An aspartate stands near the end of an exposed strand on the target, a HicB family antitoxin of a type II toxin-antitoxin system from Micromonosporaceae. Beyond it the chain runs through a short loop into a helix bearing both aliphatic and charged side chains. The starting nanobody lay across all three elements.

Target sequence: MKTYTAKARRSDGWWAISVPEIKGVHSQARRLGQVEAMARDAIALFLDVSPRSFKVQVDPELSEEVVDARLARAELIKAQQRADEATKRALRKLLAANLSVREAADLVGVSPGRVSQLVPSKKTAPSAKAMPKQGSRGKKGSAAATPRQPAGI

Starting nanobody: QVQLQESGGGLVQTGGSLRLSCKASGRTSDIYAMAWSRQAPGKQREFVASIRWSRDKTYYSGSVKGRFTVSRDNAKETVYLQMNDLKPEDSAVYYCAAGLNYLAIVLVEDFDYWGRGTQVTVSS

Residues are numbered sequentially along each chain, without an antibody numbering scheme. All structures and effects on binding described here were computed, and none was measured. Each mutant was built on, and compared with, the best design so far, called the current lead.

The first mutant combined R52P in CDR2 with Y102R in CDR3. Binder R52 had formed a salt bridge with that aspartate, target D59, while Y102 had rested on target L32 and P60. Predicted affinity decreased sharply, and no reliable binding mode emerged. Proline may have distorted CDR2, or arginine may have suited the nonpolar patch poorly.

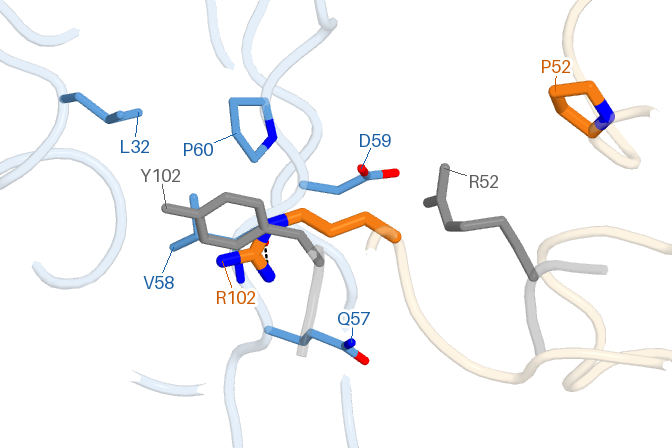
R52P and Y102R near target L32, D59 and P60, with old side chains gray, new ones orange and target residues blue. These views use one predicted model apiece and draw its polar contacts as dashes; the text goes by what most predictions agree on, which may be fewer bonds.

The next paired Y32G in CDR1 with Y102D. Binder Y32 had lain against target Q57 and D59, hydrogen bonding to the latter. The modelled interface deteriorated severely, leaving the nanobody without a settled position. Glycine could have loosened CDR1, and a carboxylate near target L32 and P60 would probably be costly to desolvate.

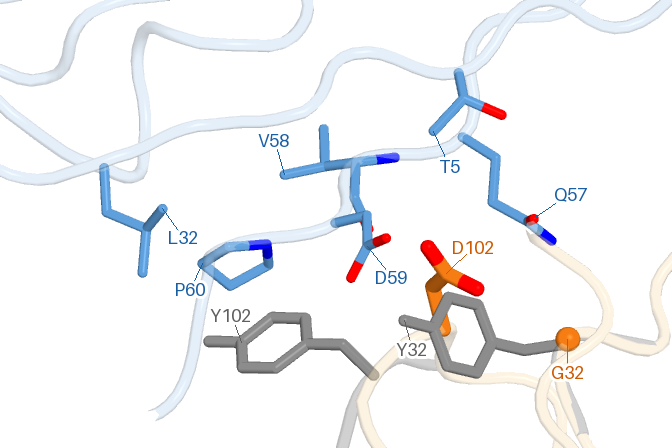
Y32G and Y102D, overlaid on the earlier pose, near target L32, Q57, D59 and P60.

Y32N and Y102V replaced the same tyrosines, on the target's strand and its L32/P60 patch, with uncharged residues. This mutant was predicted to bind more weakly, again with no dependable pose. Removing both rings may have cost too much packing, although neither substitution could be blamed individually.

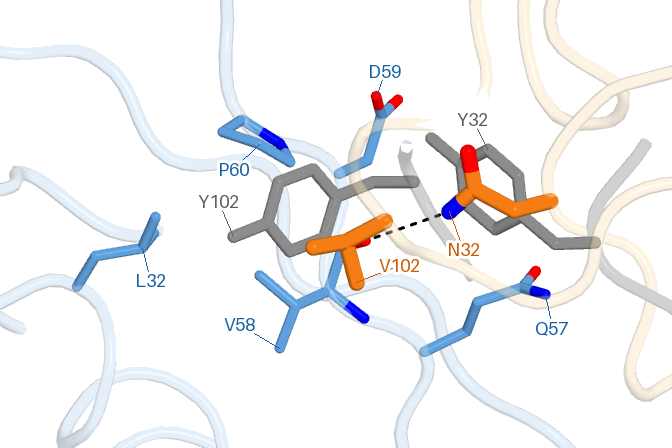
Y32N and Y102V near target L32, Q57, D59 and P60.

Y32S alone removed the ring lying on target Q57 and D59. Predicted affinity was essentially unchanged, and the starting design remained the current lead. Serine only grazed Q57, but the nanobody shifted, so that its D30 made a backbone hydrogen bond with Q57 and its R52 reached target L62. These contacts may have compensated for the ring.

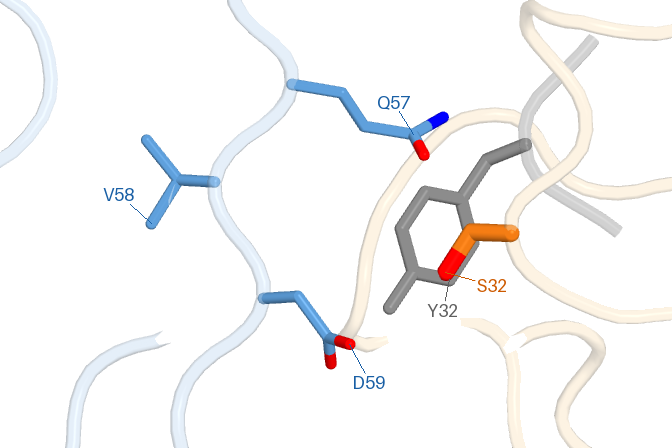
Y32S beside target Q57, V58 and D59.

I105L and V106T altered neighbouring CDR3 residues that had touched target L62 and L71, respectively. The modelled interface improved, and this mutant became the current lead. In a shifted pose, L105 lay against target R70, while T106 kept the L71 contact and hydrogen bonded to the R70 backbone. Framework Q44 also bonded to target Q81. A better fit along the helix was a plausible cause, though the two substitutions could not be separated.

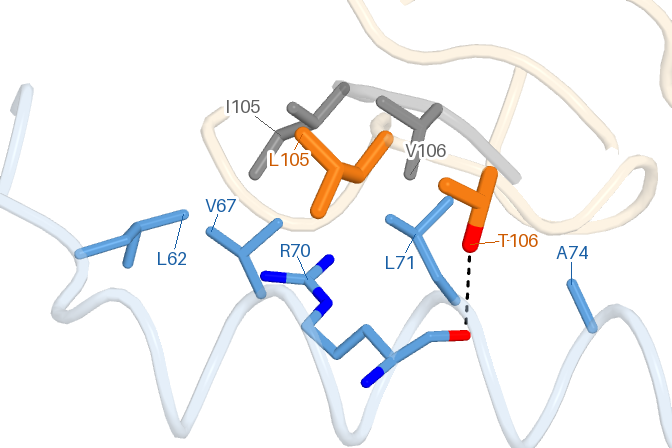
I105L and V106T near target L62, R70, L71 and A74.

W53L changed a CDR2 residue that had made no persistent contact with the target. Predicted affinity increased, and the substitution was carried forward. Leucine made no steady contact either, but its neighbours did better: binder R52 gained a hydrogen bond to the target P60 backbone and packing on L62, S54 bonded to target D59, and R55 moved clear of the like charge of target K7. The smaller side chain probably let the loop settle more favorably.

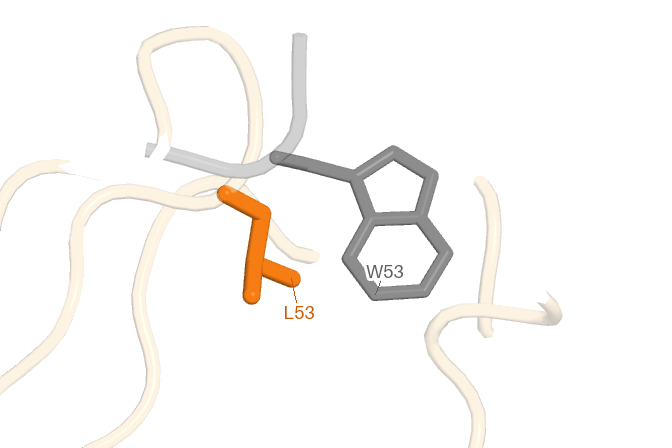
W53L, with no target residue close enough to be drawn.

R55Y was then combined with F111P. Binder R55 had packed against target D59 and E61, engaging D59 through both a salt bridge and a bond to its backbone; F111, in CDR3, had no lasting target contact. The mutant was predicted to bind far more weakly and could not be placed with confidence. Losing a cation beside two acids was one possible cause, and distortion of CDR3 by proline another.

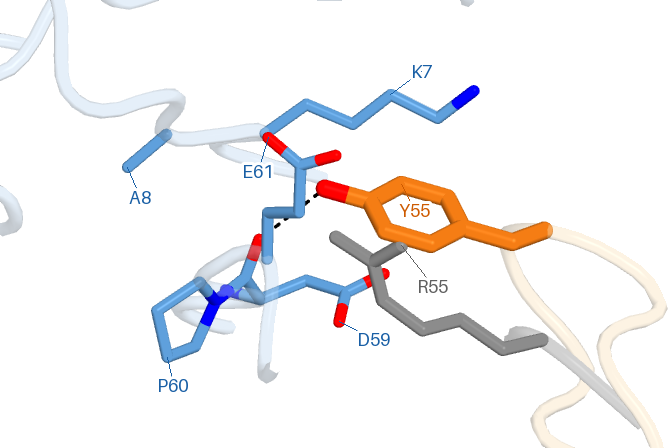
R55Y near target K7, D59, P60 and E61.

R52I and T106V removed the arginine engaging target D59, P60 and L62 and the hydroxyl bonded to the target R70 backbone. The modelled interface was about as good as before, and the current lead stayed. Isoleucine scarcely reached D59 and L62, while valine packed on R70 and L71. Several framework contacts with the helix disappeared, perhaps offset by new ones from binder S54 to target K7 and binder L107 to target I77.

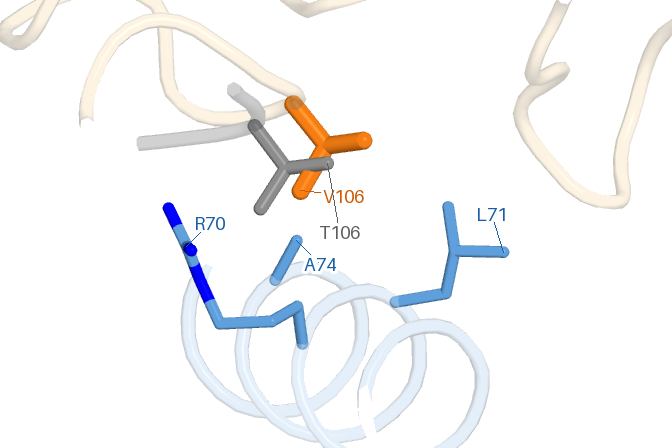
T106V beside target R70, L71 and A74.

S54H and T106F put rings in place of hydroxyls that had bonded to target D59 and the R70 backbone. Predicted affinity again held level, and neither was retained. The pose moved, with histidine contacting target T5, K7 and Q57 and phenylalanine spreading over V67, R70 and L71. These gains may have been cancelled as the framework lost target K78, Q81 and E85 and binder R55 returned toward K7.

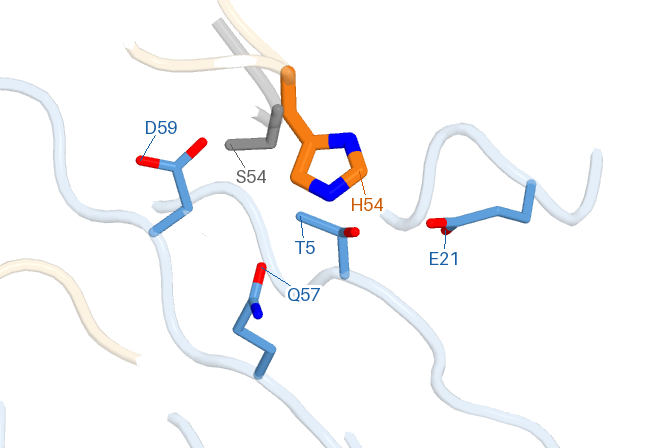
S54H near target T5, E21, Q57 and D59.

Y59D replaced the CDR2 tyrosine that had covered target V67. It was expected to hurt binding badly, and no convincing complex formed. A short, charged side chain was presumably a poor substitute for an aromatic face against valine.

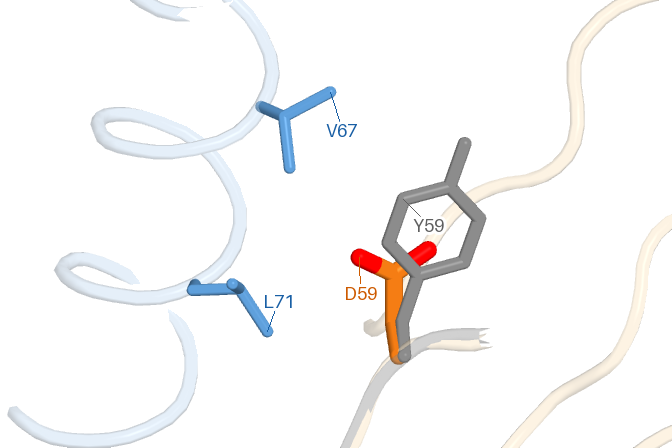
Y59D, overlaid on the earlier pose, near target V67 and L71.

L105H and T106S changed the CDR3 pair that had touched target L62, R70 and L71. The modelled interface deteriorated greatly, and the binding mode became uncertain. Serine retained a hydroxyl but lacked threonine's methyl group, and histidine was more polar than leucine, so lost hydrophobic packing was a reasonable explanation.

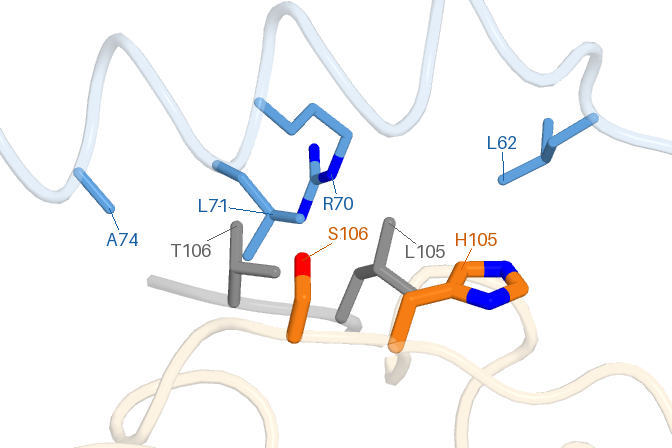
L105H and T106S near target L62, R70, L71 and A74.

D30Q came together with Y59K. Binder D30, in CDR1, had formed a salt bridge with target K55 and a backbone bond with Q57, while Y59 had lain on target V67. Predicted affinity decreased steeply, with no trustworthy pose. Another charge facing V67 seemed the likelier culprit, although the lost salt bridge could have contributed.

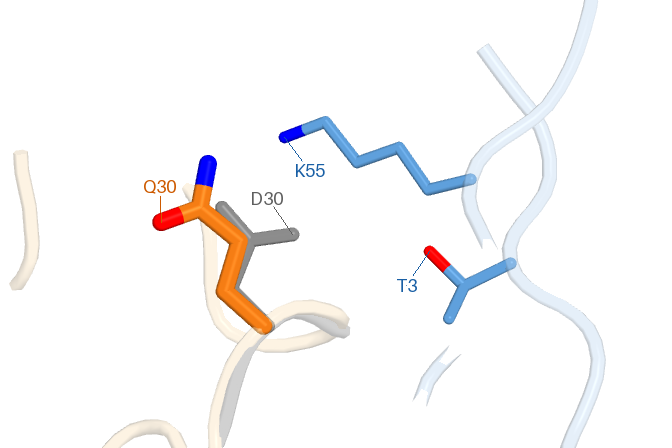
D30Q, overlaid on the earlier pose, near target T3 and K55.

R52M singled out the binder arginine contacting target D59, P60 and L62. It was expected neither to help nor to hurt appreciably, and was not kept. Methionine only brushed D59, and binder T106 lost its bond to the target R70 backbone. This salt bridge thus appeared dispensable, perhaps because binder R55 could still pair with D59.

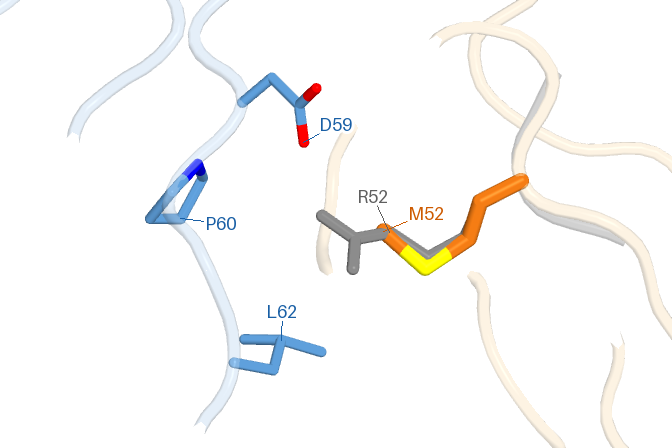
R52M near target D59, P60 and L62.

Y59R set an arginine where the binder's ring had met target V67. The mutant was predicted to bind much more weakly. Arginine still touched V67, but the pose shifted and the framework lost target E75, K78 and E85. Those losses had been tolerated with R52I and T106V, so the charge or the missing ring was the more probable cause.

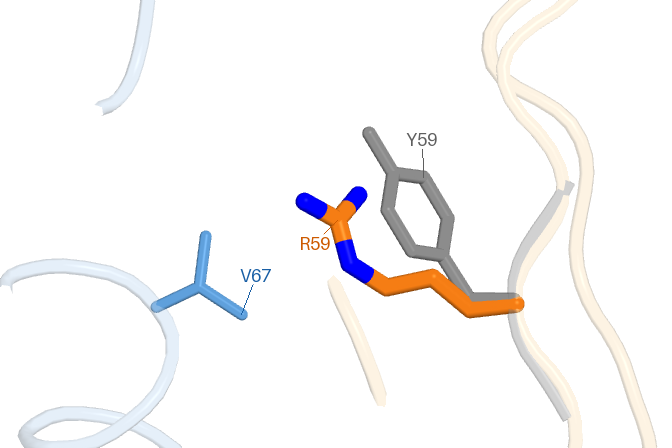
Y59R beside target V67, with the old binder overlaid on the new pose.

Y102A and D110E were made together in CDR3. In the current lead, Y102 had packed on target L32, V58 and P60, and D110 had formed a salt bridge with target R70. The modelled interface improved, making this the new current lead. Glutamate preserved the salt bridge, while A102 packed on target Q57 and D59 and made a backbone hydrogen bond with Q57. CDR1 gave up its bonds to target K55, Q57 and D59 and gained others to M1 and T5. Alanine may have allowed a closer approach to the strand, or glutamate's longer reach may have accommodated the shift.

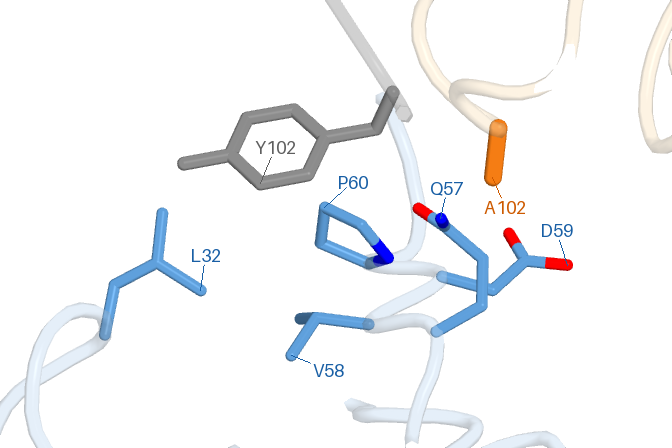
Y102A near target L32, Q57, V58, D59 and P60.

L103E and L105D introduced acids into CDR3. Binder L103 had packed on target P60 and L62 and made a backbone hydrogen bond with R70, against which L105 had rested. Predicted affinity decreased drastically, and no well-defined pose remained. Despite the arginine's positive charge, this surface seemed to need nonpolar partners at one or both positions.

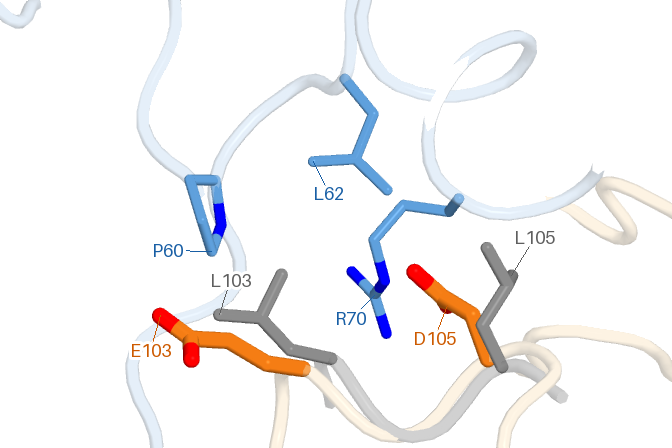
L103E and L105D, overlaid on the earlier pose, near target P60, L62 and R70.

The best design overall carried W53L, Y102A, I105L, V106T and D110E. It was predicted to bind much more tightly than the starting nanobody, with a confidently modelled interface.

Final nanobody: QVQLQESGGGLVQTGGSLRLSCKASGRTSDIYAMAWSRQAPGKQREFVASIRLSRDKTYYSGSVKGRFTVSRDNAKETVYLQMNDLKPEDSAVYYCAAGLNALALTLVEEFDYWGRGTQVTVSS

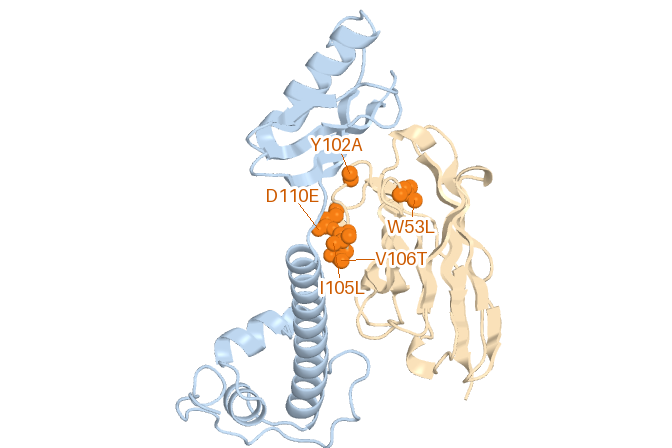
The final complex, with the target pale blue, the binder pale orange and side chains differing from the start as orange spheres.

The predictions favored a binder that covered the target's nonpolar surfaces and met its strand with hydrogen bonds. The clearest preference was for tyrosine at binder position 59, over target V67, where every charged replacement fared badly. Leucines at binder 103 and 105 suited target P60, L62 and R70, with an acid at 110 supplying the salt bridge to R70. Binder 106 accepted threonine, valine or phenylalanine against the helix.

Around target D59, the favored arrangement kept arginine at binder 55, whereas binder 32, 52 and 54 were more tolerant. Leucine was preferred to tryptophan at the noncontacting position 53, and alanine at 102, accompanied by E110, fitted closely against target Q57. On evidence from paired substitutions only, the changes to avoid were prolines at binder 52 and 111, charges at 102, and more polar residues in place of the leucines at 103 and 105.